Target, the UPF0213 protein OK023_01060 from Pseudomonadota: MTDSSWYLYMLRLPSGALYTGITTDVMRRVRQHQAGKGAKALRGKGELVLAFHCQVGDRSTALKLEYQIKQLNKKQKERLVTAPPLSLEYLLPVAKND

Starting binder, a 122-residue nanobody (VHH): EVQLVESGGGVVQPGGSLRLSCAASGFISSRDIMYWYRQAAGIERELIASIGRGDSTLYADSVKGRFTISRDNSENTMYLQMNSLRAEDTGLYYCVKNENRRDDGPPYRLVWGQGTLVTVSS

This is the structural model for those sequences.
Amino acid sequence: MTDSSWYLYMLRLPSGALYTGITTDVMRRVRQHQAGKGAKALRGKGELVLAFHCQVGDRSTALKLEYQIKQLNKKQKERLVTAPPLSLEYLLPVAKND
Amino acid sequence: EVQLVESGGGVVQPGGSLRLSCAASGFISSRDIMYWYRQAAGIERELIASIGRGDSTLYADSVKGRFTISRDNSENTMYLQMNSLRAEDTGLYYCVKNENRRDDGPPYRLVWGQGTLVTVSS
């Protein structure tokens, strides 16, 4: 039985910038950001628009993907929004189990 | 250039169901992100459902388990199935689509429909 599922999402700011986050409930998190109760980088930035979301699995995977996506430049992030993939697994490092 | 037209709103009793439709005048694909918003009188509009790549869906807590967003890309139509309706669901329901630009990424814009009214009352 799956207890929780994590999502990676991106928000578009009025400036045109993209913010990357992870959460178990995208709509609730976006509402928190919009109300100034979320990330300090988003406070007072105006209307935030959900530009991308993808279910990514457990918390560990979400953290890895968040790190990888935050390393991307703006052009690479924009491509996720304009040509969204079905999954983000291709961004995970090759795992060395054991 | 894309226009969105909602339909299917009406008056329904509590516990009832409605199915809203959003017809797009242009092409929609599985890559497009589309949304349902609603607005009750005197209140800020609320994002209640979103459908994205691969038909991945998201719901606001206020509608989870009662509403289902879906789309039929071959018909250029998005739907909102609304079950177990409550008085607080009364409002104007808008379908919304992101304006998809391929190039340099100018300021992001949303395309809004005109809205369809849902009234839940006995």
């Amino acid at each position: 039985m799956t207890d929780s599922s994590w999502y990676l999402y991106m928000l578009r700011l009025p400036s045109g910038a993209l913010y990357t986050g992870i959460t178990t409930d995208v709509m609730r998190r976006v509402r928190q950001h919009q109300a100034g109760k979320g990330a300090k980088a988003l406070r007072g930035k105006g209307e935030l628009v959900l530009a991308f979301h993808c279910q990514v699995g457990d918390r560990s995977t979400a953290l890895k993907l968040e790190y990888q996506i935050k390393q991307l430049n703006k052009k690479q992030k924009e491509r996720l929004v304009t040509a969204p993939p079905l999954s983000l697994e291709y961004l995970l490092p090759v795992a060395k189990n054991d | 250039e894309v226009q969105l037209v909602e339909s299917g709103g009406g008056v329904v009793q509590p516990g009832g169901s409605l199915r809203l439709s959003c017809a797009a005048s242009g092409f929609i694909s599985s890559r497009d992100i589309m949304y349902w918003y609603r607005q009750a009188a005197g209140i800020e509009r609320e994002l209640i459902a979103s459908i994205g790549r691969g038909d991945s869906t998201l719901y606001a807590d206020s509608v989870k388990g009662r509403f289902t967003i879906s789309r039929d890309n071959s018909e250029n139509t998005m739907y909102l199935q609304m079950n177990s309706l409550r008085a607080e669901d009364t409002g104007l329901y808008y379908c919304v689509k992101n304006e998809n630009r391929r190039d340099d990424g100018p300021p992001y814009r949303l395309v809004w429909g005109q809205g369809t009214l849902v009234t839940v009352s006995s």

The site centres on a target strand running from V49 to Q55, flanked by a helix carrying V26 and M27 and by a loop around P84 to L86. In the starting design, binder I33 and Y35 of CDR1 meet the strand at target A51 and L50. In CDR2, binder S50 and L58 meet target H53, and binder R53 reaches the loop. In CDR3, binder Y108 and L110 rest on target V49, while framework residues add salt bridges.

Residues are numbered sequentially along each chain, without an antibody numbering scheme. Every change is made in the binder and compared with the baseline, the best design up to that point. All structures and binding outcomes here are computed, and none comes from a measurement.

The S50H design is predicted to bind more weakly than the baseline. Binder S50 hydrogen-bonds to target H53, and an imidazole ring may be too large to take over from the small hydroxyl. The variant has no reliable pose, so this explanation cannot be checked against new contacts.

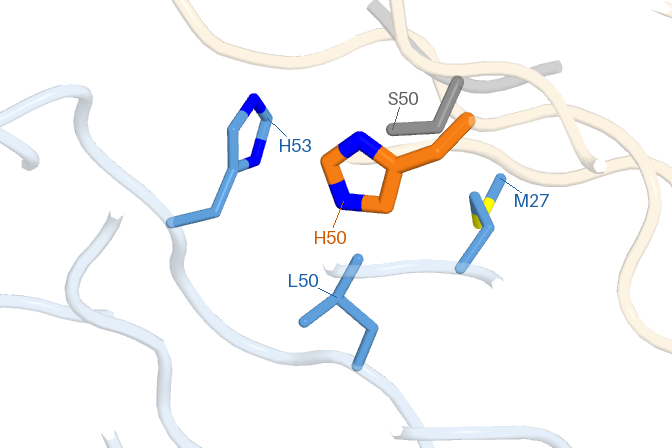
S50H beside target M27, L50 and H53, with the old side chain in gray, the new one in orange and target residues in blue. The close-ups each come from a single predicted structure, whose polar contacts are dashed; the text follows the consensus of the predictions, so the two can differ.

In silico, L110K looks like a downgrade. Binder L110 makes a hydrophobic contact with target V49. Lysine replaces its branched, nonpolar end with a flexible chain and a charge, which plausibly suits a valine partner less well, although the modelled complex is too uncertain to show where the lysine goes.

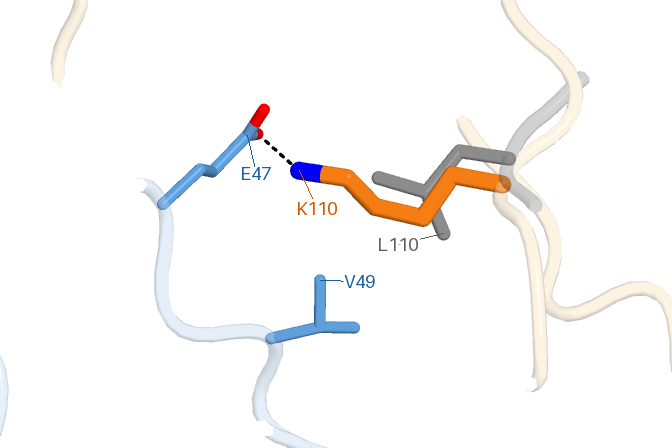
L110K with target E47 and V49.

The estimated affinity of the L58H design is lower than that of the baseline. Binder L58 nestles among target Y7, V26, M27 and H53, a patch of rings and aliphatic groups well matched to leucine. A flatter, more polar histidine probably fits it less well, but no dependable structure is available to confirm that.

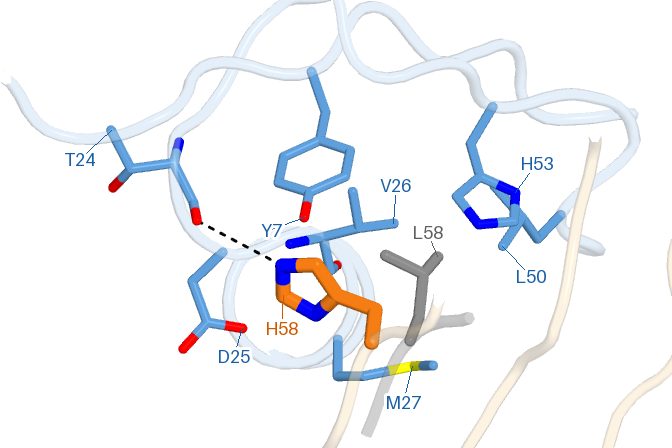
L58H among target Y7, V26, M27 and H53.

With R53V, the predicted interaction gains a great deal of strength over the baseline. Binder R53 lies along target P84, P85 and L86 and hydrogen-bonds to the P84 backbone. Valine keeps the contact with target L86, settles against target F52 and C54, and makes a backbone-to-backbone hydrogen bond with target H53.

Its neighbours also gain contacts: binder R31 with target L86, binder I33 with target F52, and binder S50 with target H53, against which it now packs. A likely reading is that a short, β-branched side chain lets CDR2 close up against the target strand, where the long arginine holds it away. R53V is carried forward as the new baseline.

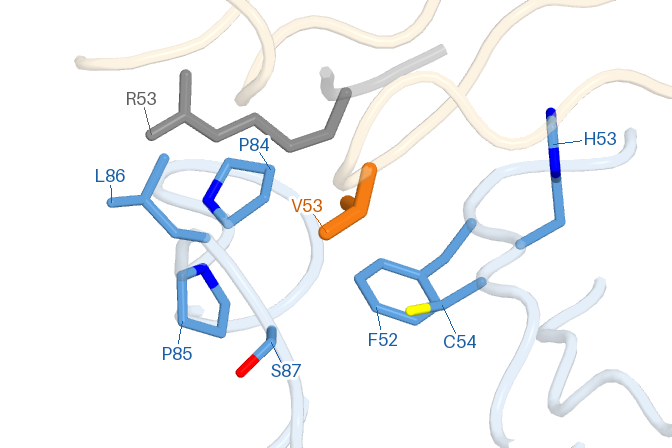
R53V with target F52, H53, C54 and P84 to S87.

G52Y looks like a large downgrade in the computed comparison. Binder G52, in CDR2, only grazes target H53, but it directly precedes the valine whose backbone pairs with the strand. There is probably little room here for a tyrosine ring, though the variant cannot be placed on the target with confidence.

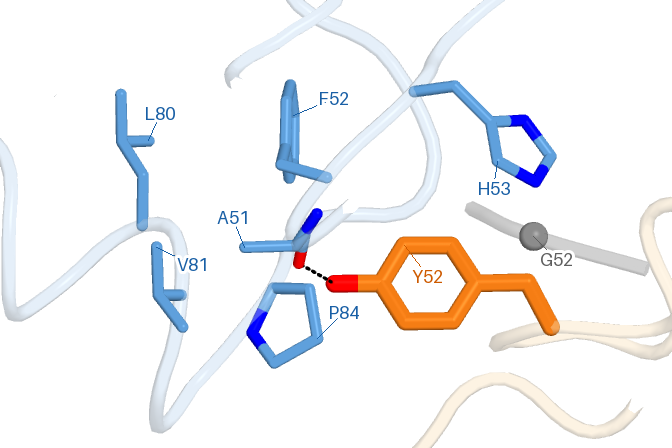
G52Y near target A51, F52, H53, V81 and P84.

For N100A, the estimated affinity is close to that of the baseline. This CDR3 position touches target T82 whether it holds asparagine or alanine, which suggests that the amide adds little. The baseline keeps N100.

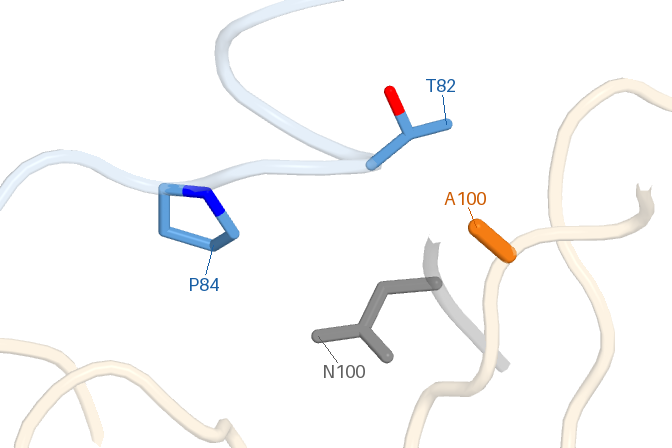
N100A beside target T82 and P84.

The modelled interaction of the S56W design is much weaker than that of the baseline. Binder S56, in CDR2, sits against target C54 and Q55 and hydrogen-bonds to the Q55 backbone. Tryptophan retains only the packing with Q55, and binder V53 loses its contacts with target F52 and C54. The large ring seems to cost both the local hydrogen bond and the fit of the nearby valine.

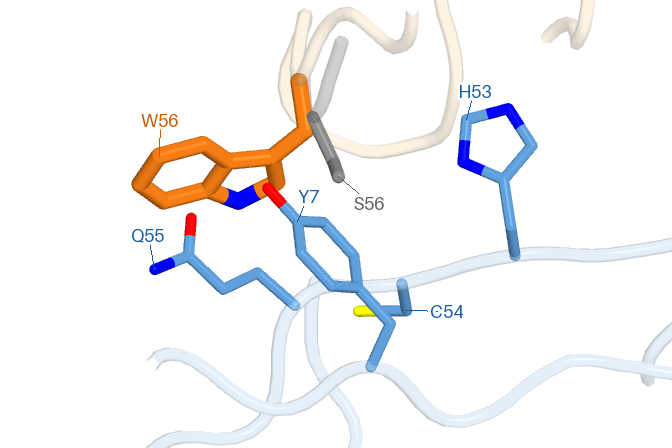
S56W with target Y7, H53, C54 and Q55.

Computationally, S56H looks like a major step down. Histidine packs against target Y7 and Q55 and hydrogen-bonds to Y7, but gives up serine's bond to the target backbone. Packing is also lost between binder S50 and target H53, and between binder V53 and target C54. The new hydrogen bond apparently cannot make up for a looser fit along the strand.

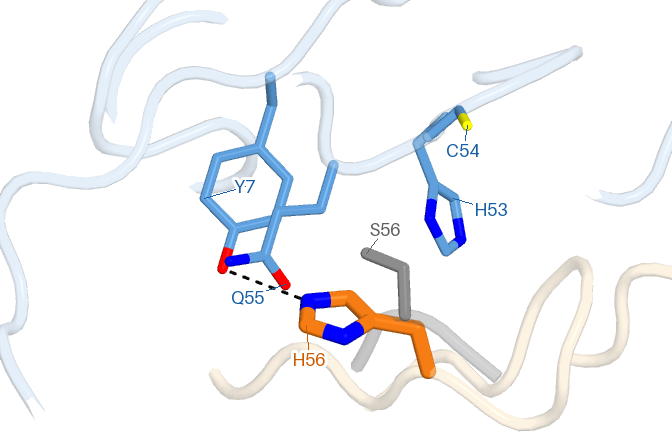
S56H beside target Y7 and H53 to Q55.

The affinity of the S56R design is estimated to be far below that of the baseline. Arginine leaves target C54 and Q55 for target L86, lying against it and hydrogen-bonding to its backbone. Meanwhile binder R31 loses target L86, binder I33 loses target F52, and the hydrogen bond from binder S50 to target H53 disappears. The long side chain finds a partner, seemingly at the expense of the surrounding interface.

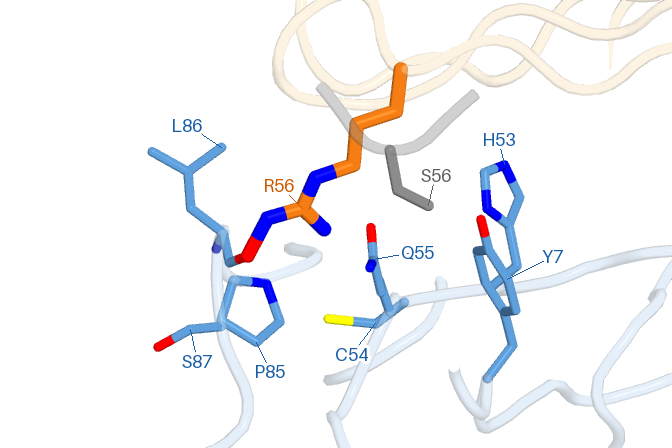
S56R with target C54, Q55 and P85 to S87.

The N100H design keeps about the predicted strength of the baseline. Where asparagine rests on target T82, histidine hydrogen-bonds to the T82 backbone and touches target P84. Binder R31 also gains a hydrogen bond to the backbone of target P84. These additions bring no clear benefit, so, as with alanine, the position appears tolerant. The change is not kept.

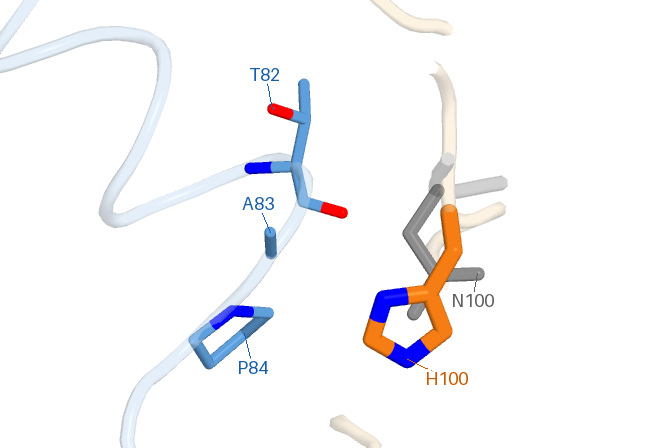
N100H near target T82, A83 and P84.

In the prediction, I33P comes out as a downgrade. Binder I33 leans on the ring of target F52, whereas proline only brushes target A51 and P84. Binder Y35 gains packing with target L50 and binder N98 a hydrogen bond to the target A51 backbone, but the lost hydrophobic contact, perhaps together with proline's constraint on CDR1, appears to matter more.

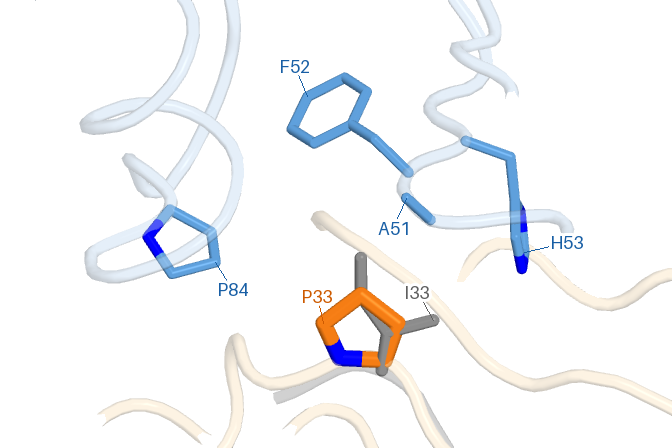
I33P with target A51, F52, H53 and P84.

With I51P, the computed interaction loses much of its strength against the baseline. Neither residue at this CDR2 position makes more than a glancing contact with target H53, so the effect is probably indirect. Binder S50 loses both its hydrogen bond and its packing with target H53, and binder K64 loses its salt bridge to target D25, though some contacts form elsewhere. Proline lacks a backbone NH and restricts the chain, which may distort the segment that presents binder residues 50 to 53.

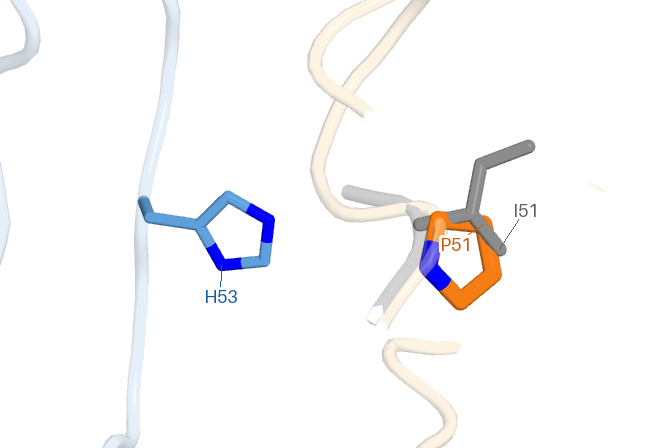
I51P beside target H53.

S56N looks like a downgrade in silico. Asparagine gives up serine's contacts with target C54 and Q55 and only skims target H53. Binder Y108 picks up target E78 and T82, but binder I33 and V53 both lose target F52. The penalty is smaller than for tryptophan, histidine or arginine, consistent with a tight position where even a modest increase in size disturbs the fit.

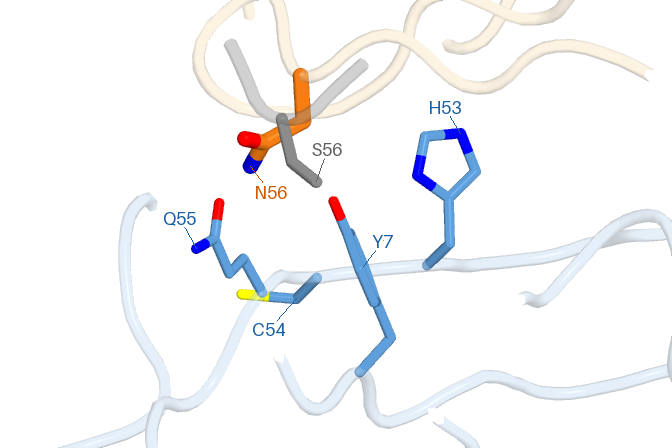
S56N near target Y7, H53, C54 and Q55.

The R101S design has an estimated affinity similar to the baseline's. Arginine and serine at this CDR3 position both scarcely reach target T82, so neither length nor charge seems important. A new contact between binder Y108 and target V81 makes no evident difference, and R101 stays.

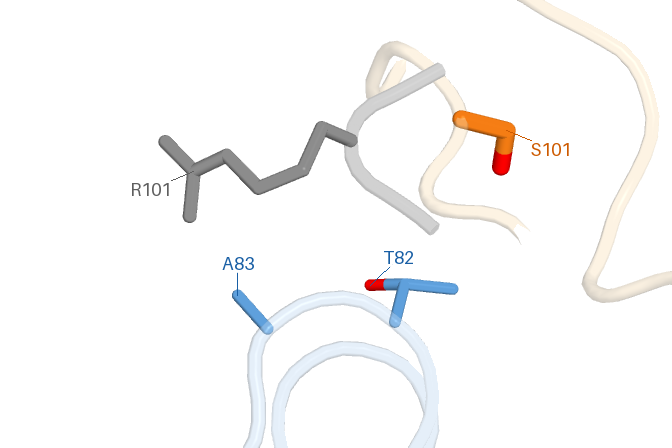
R101S with target T82 and A83.

The interaction made by the Y108P design is predicted to gain strength over the baseline. In CDR3, tyrosine lies against target R12, while proline lies against target T82. Binder I33 gains a contact with target P84, and binder N98 hydrogen-bonds to the backbone of target A51. Proline may favor a CDR3 shape that brings the loop closer to the strand.

The gain comes even though binder V53 loses target L86 and the salt bridges from binder D61 to target R28 and from binder K64 to target D25 disappear. Those framework charge pairs therefore seem dispensable. The baseline is now R53V+Y108P.

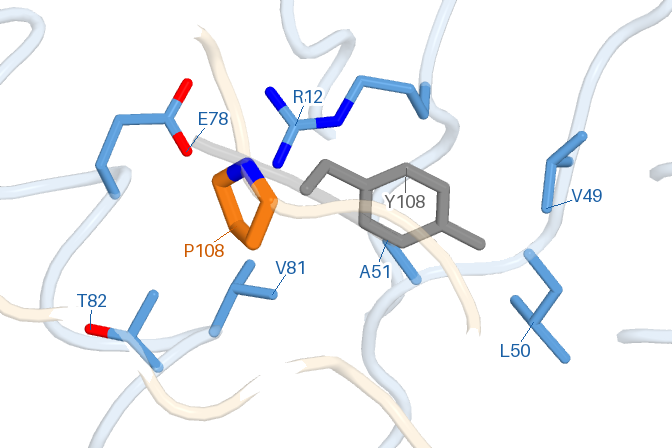
Y108P among target R12, V49, E78, V81 and T82.

V53T makes little difference in the computed comparison. Valine contacts target F52 and C54 and pairs with the target H53 backbone. Threonine keeps the F52 contact and hydrogen-bonds instead to the backbone of target P85 and L86. Binder G52 loses its hydrogen bond to target H53, while binder K64 regains target D25. The trade appears even, suggesting that compact size matters more here than a purely nonpolar surface. Valine is retained.

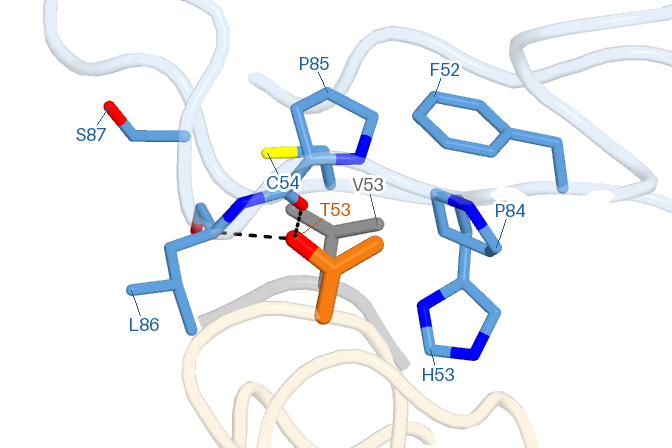
V53T with target F52 to C54 and P84 to S87.

The estimated affinity of the G52F design is far lower than that of the baseline, in which the backbone of binder G52 hydrogen-bonds to target H53. Phenylalanine spreads over target L50, A51, F52 and H53, but that bond is gone and the binder shifts position. Some new contacts form, while binder I33 loses target F52 and P84 and binder R31 loses target L86. The ring seems to fit only by displacing the binder from a better arrangement.

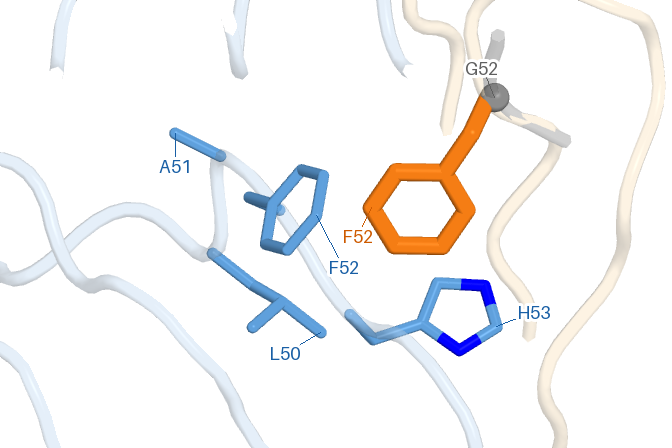
G52F with target L50 to H53, the old binder laid onto the new pose.

With Y35F, the modelled interaction is stronger than in the baseline. Binder Y35 packs against target L50 and hydrogen-bonds to its backbone. Phenylalanine gives up that bond and contacts both target L50 and A51. A buried hydroxyl must repay the cost of leaving water, and this one may contribute less than the closer nonpolar fit possible without it. The change is kept, making the baseline Y35F+R53V+Y108P.

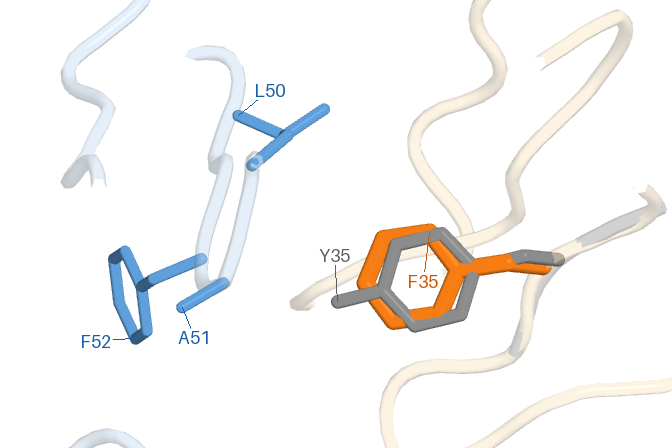
Y35F beside target L50, A51 and F52.

In silico, G52T looks like a step down. Threonine presses against target H53 in place of glycine's backbone hydrogen bond. Binder E46 gains a salt bridge to target R31 and binder V53 a contact with target L86, but binder I33 loses target F52 and P84, and binder R31 loses target L86. The same losses occur with phenylalanine, suggesting that even a modest side chain crowds this position.

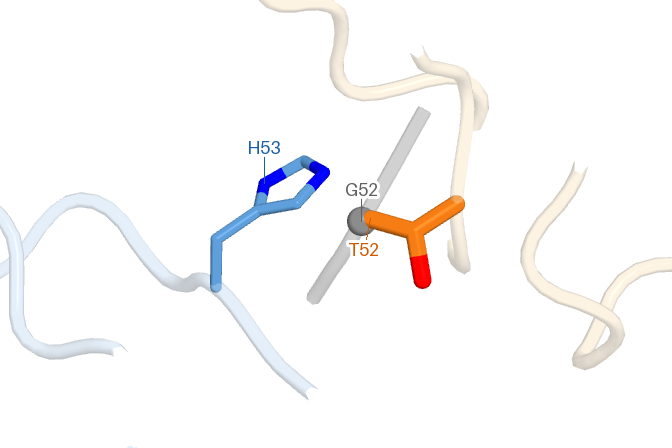
G52T beside target H53.

The best design overall is Y35F+R53V+Y108P, which has a confidently modelled interface and is predicted to bind far better than the start.

Its sequence: EVQLVESGGGVVQPGGSLRLSCAASGFISSRDIMFWYRQAAGIERELIASIGVGDSTLYADSVKGRFTISRDNSENTMYLQMNSLRAEDTGLYYCVKNENRRDDGPPPRLVWGQGTLVTVSS

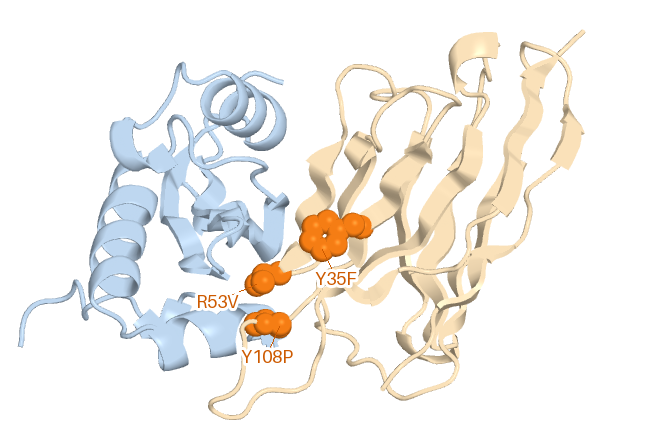
The whole final complex, with the target in pale blue, the binder in pale orange and the side chains of Y35F+R53V+Y108P as orange spheres.

For this target, the predictions favor a binder that lies close along the strand from target L50 to Q55, with CDR2 carrying much of the fit. That means a small hydrogen-bonding serine at binder positions 50 and 56, facing target H53 and the Q55 backbone, glycine at binder 52, and a compact valine or threonine at binder 53.

Around that core, they favor nonpolar side chains: binder I33 against target F52 and P84, binder F35 against target L50 and A51, and binder L58 in the patch formed by target Y7, V26, M27 and H53. In CDR3, proline is preferred to tyrosine at 108 and leucine to lysine at 110, while positions 100 and 101 tolerate the substitutions tried.

The changes to avoid in the binder are added bulk at 50, 52 or 56, a long arginine at 53, histidine at 58, and proline at 33 or 51. Extra contacts from a larger side chain are not expected to help if they loosen the binder's fit along the target strand.